Researcher: The target is a nucleotidyltransferase domain-containing protein from Thalassospira, possibly just one domain of it: MDEEFDLELSSEEIENFDWSNVDWDIPLRGIPSEIQTDSIRAWAESEINIKAVYIYGSRLFQTHREQSDLDIAVMLDVAHEYAYPDFLLSRKAWSAQLNKLTKHKVHLQLAHPAASPEVWSYLLRGAGLAYQK

The starting antibody Fv, numbered sequentially along each chain, is: VH: EVQLQQSGPELVKPGASVKMSCKASGYTSTDYLIHWNKQSHGKSLEWIGYILFSTGATGYNHKFKGKATLTVDKSSSTAYMDVRTLTSEDSAVYYCGRTYDNALYYWGQGTTLTVSS VL: DVLMTQTPLSLPVSLGDQASISCRSSQTLLHSNGNNYLEWYLQKPGQSPKLLIYKASNRASGVPDRFSGSGSGTDFTLKISRVEAEDLGVYYCFQFPHFPGTFGGGTKLEIK

Predicted starting complex, target first:
């Protein structure tokens, strides 16, 4: 089973993070049909800095309850040090847009191996690819 | 109301290190940035870097890489900055600031660092 | 790094005058989300900076309506419709979405 990334990295650890050893091959699986992927894709295409959108968590694996959040992680096409601050600029608006489009309460996160390593570890256990640039 | 209380003034010798603190009080969300800024006497502000309070993720101005290290202690709601290998050029007032709606609404009172032989 | 150029460096006024301060950035501050991420701060002597304007034109909480921000892209302006004594100090513009964050050099608003 996977070795966890450190949950919190210092500034020097992120800056000196060895990007060449990151496992970018997220295991992919099909997205349940009740999740509105066409509308997610259209939304992501309208956003200039979104590189990919992943569905993960209980609704992907169909272990969810009716009231469960829809877990979505976005990967940004920006420099690594910009990723989390840039995500925060749009997170609130994007969550509101995705709530309307998917008809779920969206739990929106950043897909980034250094800045959000816990999310990354979940993606490495399996994710649905809703959009790739 | 969010308040940021910074640690007191420091008088240190060249070559030493100093660790200063920035304690937040009041209810806050976990998805905010703490920014650190330096202001040398009579000069403009220089941005040092940010730390995301919820995860400890950081980003640094290239000018301060290896000079400053940012950390957080979530249990005490405190951010820290360690400035190492001090020289007289590190003498300044250092400010922490907390974002709200992506802007620095909350500023600490500043920590004065004097590096003198 | 994004260069932030403020003009004038010093702005002498009489109380009650209108004041106008310019900030120009070397790169657009218009984000893909449609917002211009330009902030204005006032620093009085011996005090920490105080946020006045964020996203180019939004007044921060508690800032009087005599302050207004405008501009888009690379050219931004802070206006004070009627200067009061409490407005004196140094004004800084700041951008952050471009890494690293950068401040302008400051504009000192002072009495003639």

Modeller: Every structure and outcome here reflects a computed view of the interface, not a laboratory measurement.

Researcher: With H: and L: marking the antibody's heavy and light chains, and target residues unprefixed, would swapping the starting sequence for H:N102F improve our hit?

Modeller: No, the prediction is a large setback. This CDR-H3 asparagine rests against the target's L89. Phenylalanine might seem a natural partner for leucine, but the variant has no reliable placement on the target. The ring may be too bulky here.

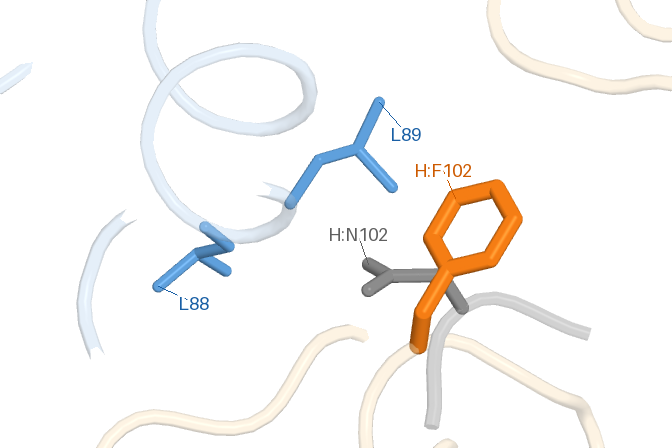
H:N102F near the target's L88 and L89, with the old side chain gray, the new one orange and target residues blue. These views use one predicted model apiece and draw its polar contacts as dashes; a bond that most other predictions lack is treated as absent in the text.

Researcher: Tell me whether L:F99E, in CDR-L3, gains or loses affinity.

Modeller: It loses a great deal of predicted affinity. The phenylalanine lies against E81 and Y82, whereas the glutamate variant finds no convincing binding position. The replacement removes an aromatic surface and could put a negative charge beside E81, and either might hurt.

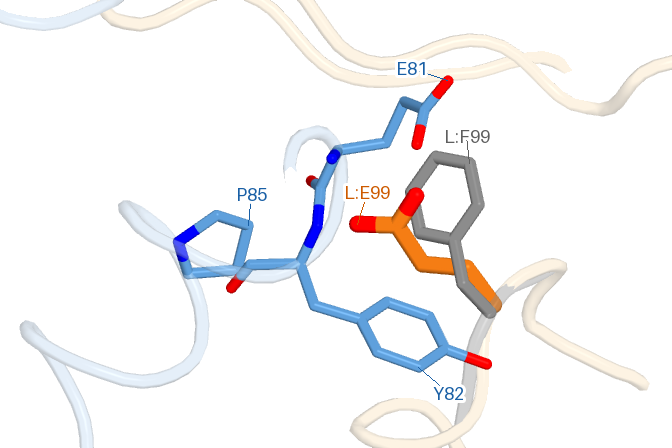
L:F99E laid onto the parent's pose, with the target's E81, Y82 and P85.

Researcher: Predict the consequence of H:T55Y, in CDR-H2, for target engagement.

Modeller: Probably no change. The threonine only grazes E8, L9 and A115, while tyrosine reaches S116, P117 and E118. The extra contact brings no clear benefit, so the starting design remains the parent sequence.

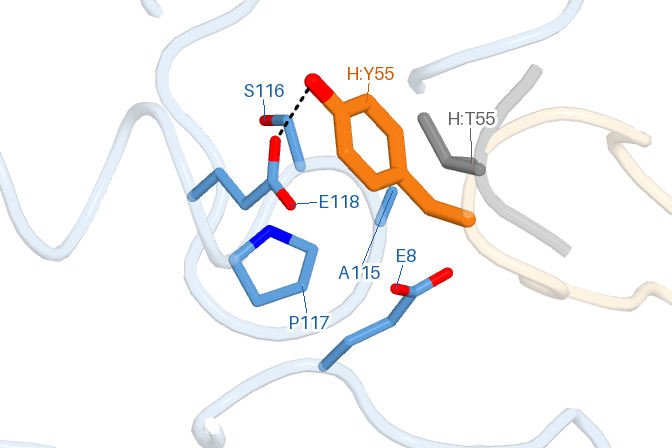
H:T55Y with the target's E8, A115, S116, P117 and E118.

Researcher: True or false: L:P100F, in CDR-L3, would boost affinity.

Modeller: False; predicted affinity drops sharply, and the complex becomes uncertain. The proline has no consistent contact with the target, so lost contacts cannot explain this. Proline restricts the backbone, and it may shape the loop that presents L:F99.

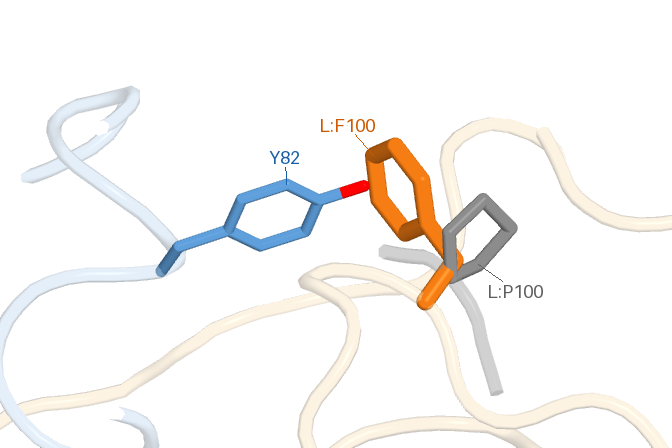
L:P100F laid onto the parent's pose, with the target's Y82.

Researcher: Would L:F99L be preferred over the parent sequence?

Modeller: No, the parent is expected to bind far better. Leucine is hydrophobic and uncharged, yet it yields no dependable arrangement against E81 and Y82. Charge alone therefore seems not to explain the losses at this position, and the flat ring probably matters.

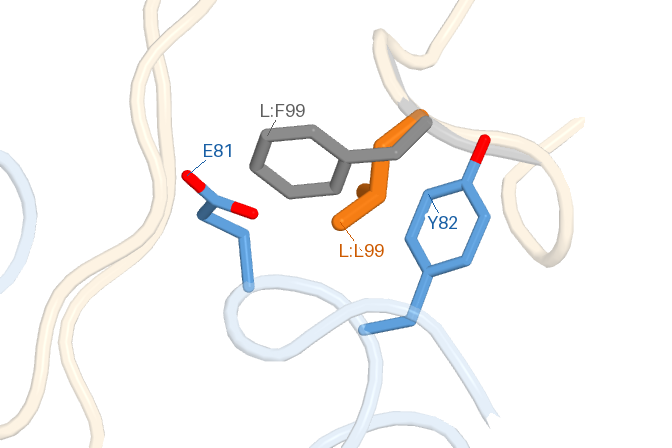
L:F99L laid onto the parent's pose, with the target's E81 and Y82.

Researcher: Would moving to H:N102Y improve our hit?

Modeller: No, it is a large predicted setback. Asparagine's contact with L89 gives way to an unsettled complex, as it does with phenylalanine. Adding a polar hydroxyl does not rescue the ring, which fits the idea of limited room.

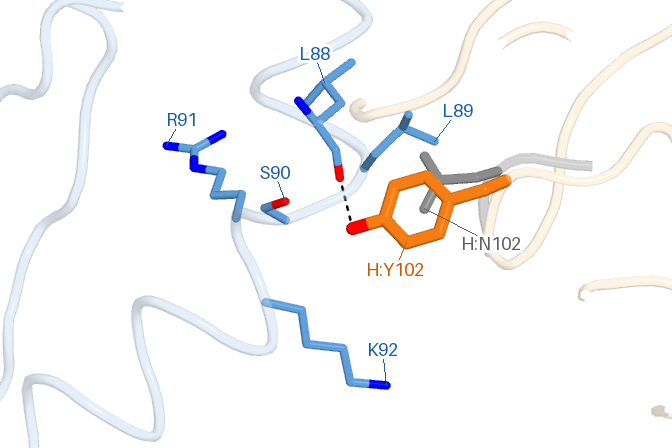
H:N102Y with the target's L88, L89, S90, R91 and K92.

Researcher: Does L:P100I gain or lose affinity?

Modeller: It loses predicted affinity, plainly though less severely than L:P100F, and its placement is also doubtful. Again there is no steady target contact to lose. Neither hydrophobic replacement stands in for this proline, consistent with a role in loop shape.

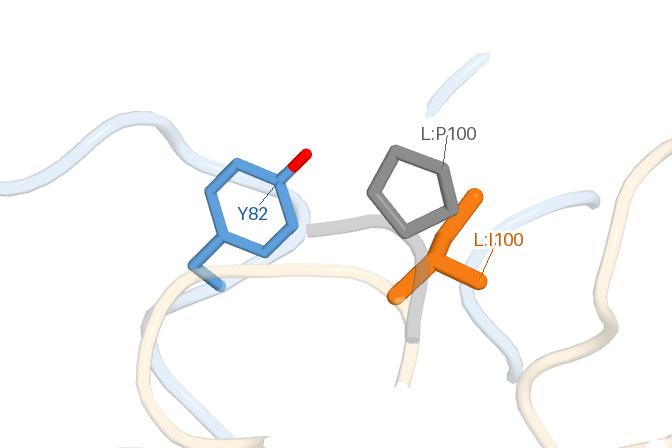
L:P100I with the target's Y82.

Researcher: What does L:P97V, in CDR-L3, do to engagement?

Modeller: Probably much stronger engagement, and this becomes the parent sequence. The proline leans on L89, while the valine instead hydrogen-bonds to Y82 through its own backbone. The antibody shifts on the target, and neighbouring L:F96 gains both a backbone hydrogen bond to Y82 and packing against it. Replacing proline frees a backbone NH and relaxes the loop, so the benefit may owe more to the main chain than to valine's side chain.

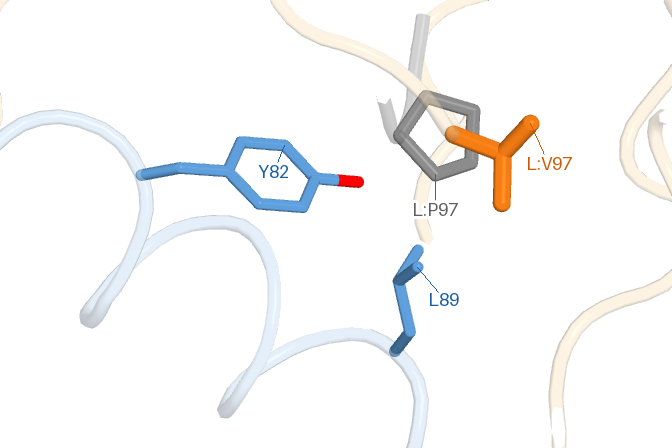
L:P97V with the target's Y82 and L89.

Researcher: True or false: adding H:G59I, in CDR-H2, would raise affinity.

Modeller: False; modelled affinity falls steeply. The glycine merely brushes S11, and with isoleucine there is no trustworthy docking arrangement. A branched side chain may crowd the interface, or the loop may need glycine's flexibility.

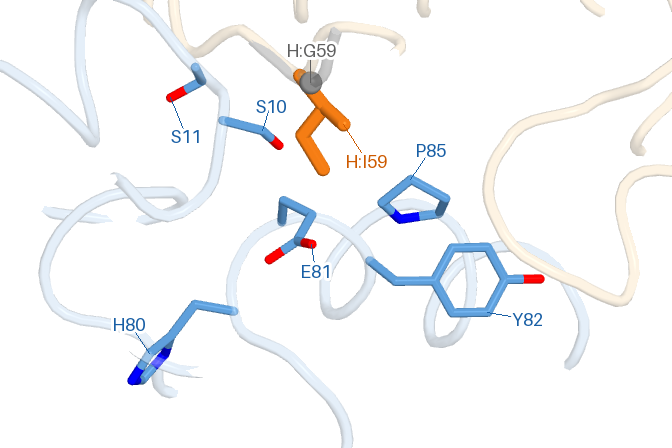
H:G59I laid onto the parent's pose, with the target's S10, S11, H80, E81, Y82 and P85.

Researcher: Would H:L33S, in CDR-H1, be preferred over the parent sequence?

Modeller: No, the parent is predicted to bind much better. The leucine covers P85 and L88, a nonpolar patch on a target helix, and the serine variant cannot be placed with confidence. Serine is probably too small and polar to cover that patch.

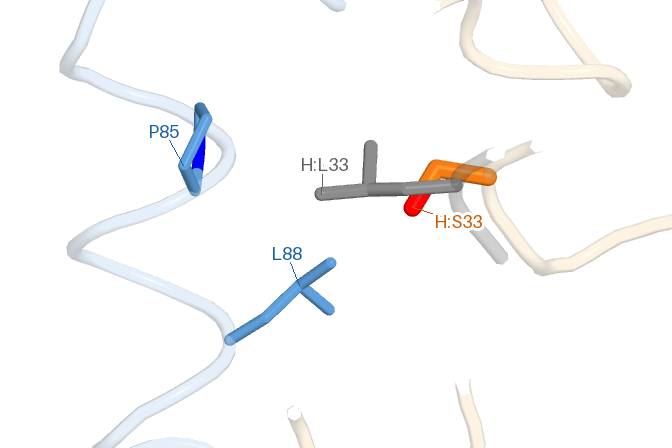
H:L33S laid onto the parent's pose, with the target's P85 and L88.

Researcher: Would switching to H:D31N, in CDR-H1, improve our hit?

Modeller: No, the prediction is a lateral change. In the current parent, the aspartate hydrogen-bonds to Y84 and forms a salt bridge with R91. Neutral asparagine keeps only glancing contact with Y84, L88 and R91. Those bonds apparently add little overall, perhaps because water competes for them. The parent keeps its aspartate.

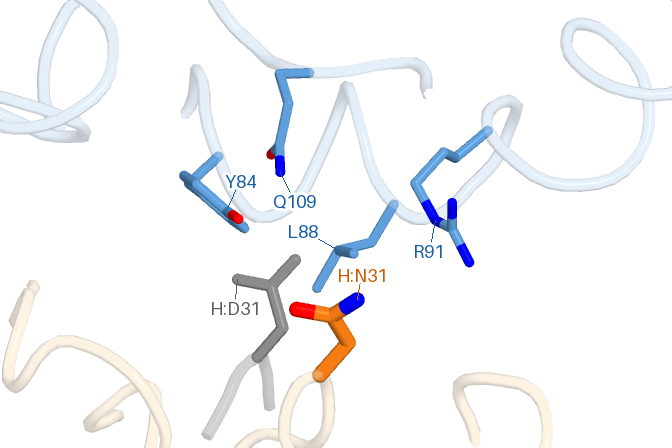
H:D31N with the target's Y84, L88, R91 and Q109.

Researcher: Tell me whether H:N102L gains or loses affinity.

Modeller: It loses affinity in the prediction. In this parent, the asparagine hydrogen-bonds to the backbone of L88 as well as touching L89. Leucine sits against both residues but cannot make that bond. The antibody shifts and L:N33 gains a hydrogen bond to the backbone of L89, without making up the loss. Taken with the aromatic replacements, this suggests a need for a compact polar side chain.

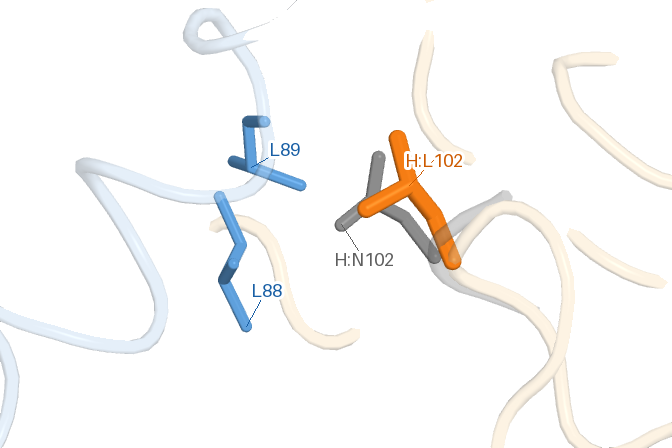
H:N102L with the target's L88 and L89.

Researcher: Predict how H:A57Y, in CDR-H2, affects engagement.

Modeller: Probably stronger engagement, so it joins L:P97V in the parent sequence. The alanine touches A115. Tyrosine keeps that contact, extends across E81, H112 and A114, and hydrogen-bonds to the backbone of the target's H80. The binding position adjusts, and L:N33 picks up a hydrogen bond to the backbone of L89. Tyrosine appears to bridge a target helix and loop, with its ring supplying surface and its hydroxyl a polar anchor.

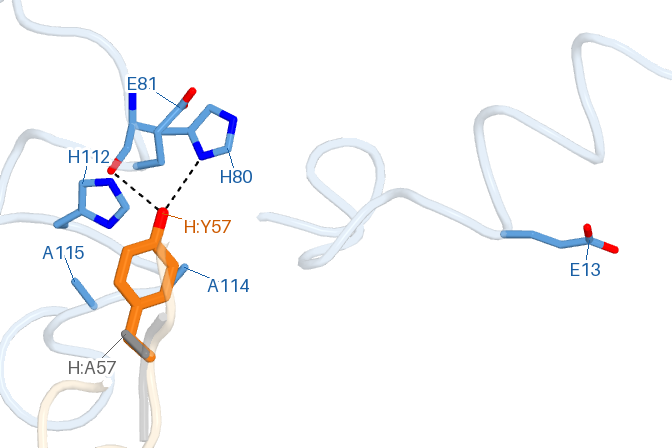
H:A57Y with the target's E13, H80, E81, H112, A114 and A115.

Researcher: True or false: H:Y50S, in CDR-H2, would increase affinity.

Modeller: False; expected affinity goes down a long way. The tyrosine stacks against P85 and hydrogen-bonds to the backbone of E81, while the serine variant has no well-defined fit. Serine keeps a hydroxyl but presumably lacks the reach for that bond, and it offers P85 no ring.

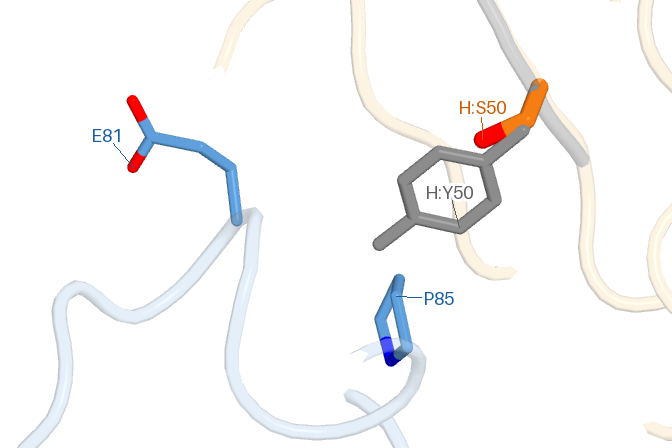
H:Y50S laid onto the parent's pose, with the target's E81 and P85.

Researcher: Would H:T55S be preferred over the parent sequence?

Modeller: No, neither is predicted to bind better. The threonine now hydrogen-bonds to the backbone of A115 and nestles against A115 and P117. Serine keeps the bond and loses the packing, with some repositioning of the antibody. Since tyrosine is also neutral in an earlier parent, this position seems tolerant of size. Threonine stays.

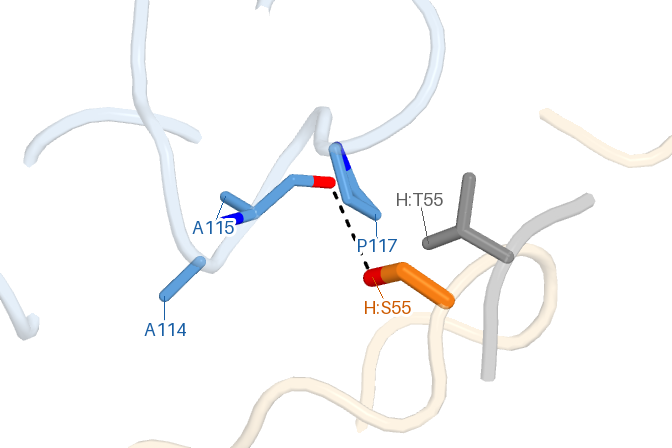
H:T55S with the target's A114, A115 and P117.

Researcher: Would trading the parent sequence for L:F99A improve our hit?

Modeller: No, it is a predicted setback. Alanine still touches Y82 but loses phenylalanine's contact with E81. The loss is milder than with glutamate or leucine, though those are made in a different parent. All of them point to the value of the ring.

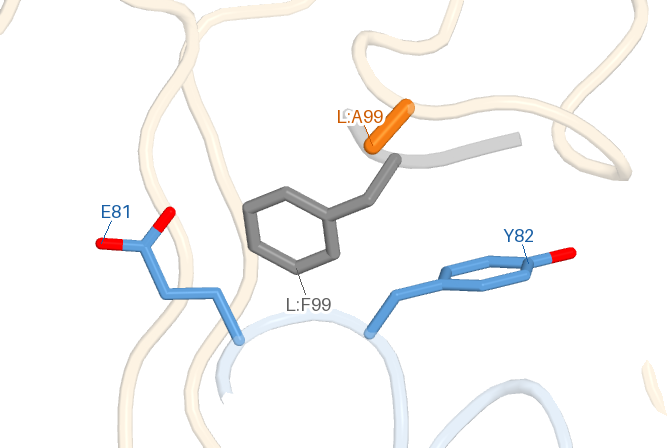
L:F99A with the target's E81 and Y82.

Researcher: Does H:L52Y, in CDR-H2, gain or lose affinity?

Modeller: It loses modelled affinity. The leucine sits against Y84, and tyrosine keeps that contact while adding a hydrogen bond to it. The contacts do not explain the loss, although the larger ring may be awkward to accommodate.

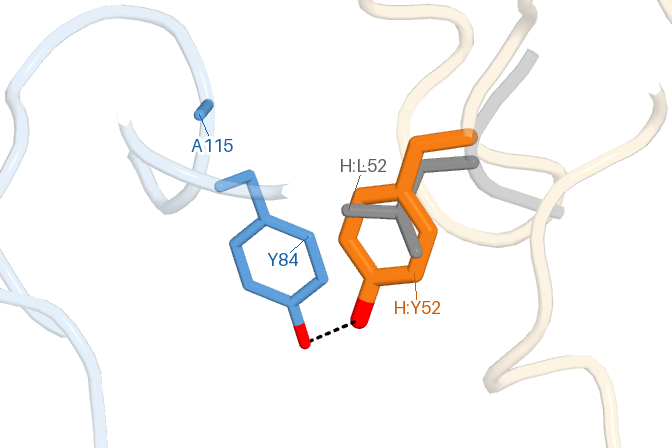
H:L52Y with the target's Y84 and A115.

Researcher: Which design comes out best over all the rounds?

Modeller: The one carrying L:P97V/H:A57Y. It is predicted to bind far better than the starting design, with a confidently modelled interface. Its sequence is: VH: EVQLQQSGPELVKPGASVKMSCKASGYTSTDYLIHWNKQSHGKSLEWIGYILFSTGYTGYNHKFKGKATLTVDKSSSTAYMDVRTLTSEDSAVYYCGRTYDNALYYWGQGTTLTVSS VL: DVLMTQTPLSLPVSLGDQASISCRSSQTLLHSNGNNYLEWYLQKPGQSPKLLIYKASNRASGVPDRFSGSGSGTDFTLKISRVEAEDLGVYYCFQFVHFPGTFGGGTKLEIK

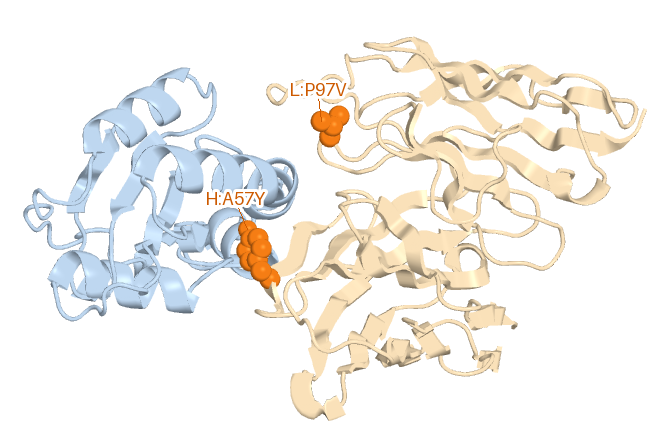
The whole final complex, with the target pale blue, the binder pale orange and the side chains changed by L:P97V/H:A57Y as orange spheres.

Researcher: What does this target want from a binder?

Modeller: The predictions favor close coverage of the helical surface from H80 to S90. Around E81, Y82 and P85 they favor aromatic side chains, with tyrosine at H:50 and phenylalanine at L:99. Leucine suits H:33 against P85 and L88, and it does better than tyrosine at H:52 against Y84. CDR-L1 also meets D86, L89 and S90 through L:H31, L:N33 and L:Y37, though no replacement tests their importance.

Hydrogen bonds involving backbone atoms recur at the favored positions. Valine at L:97 lets the CDR-L3 main chain engage Y82, tyrosine at H:57 reaches the backbone of H80 while covering the loop around A114, and asparagine at H:102 bonds to the backbone of L88. H:55 and H:31 appear more forgiving.

The predictions argue against bulky or hydrophobic replacements at H:102, shrinking H:L33 or H:Y50 to serine, and removing the ring of L:F99. They also favor keeping H:G59 and L:P100, which hardly contact the target but may preserve the space and loop shapes that the interface needs.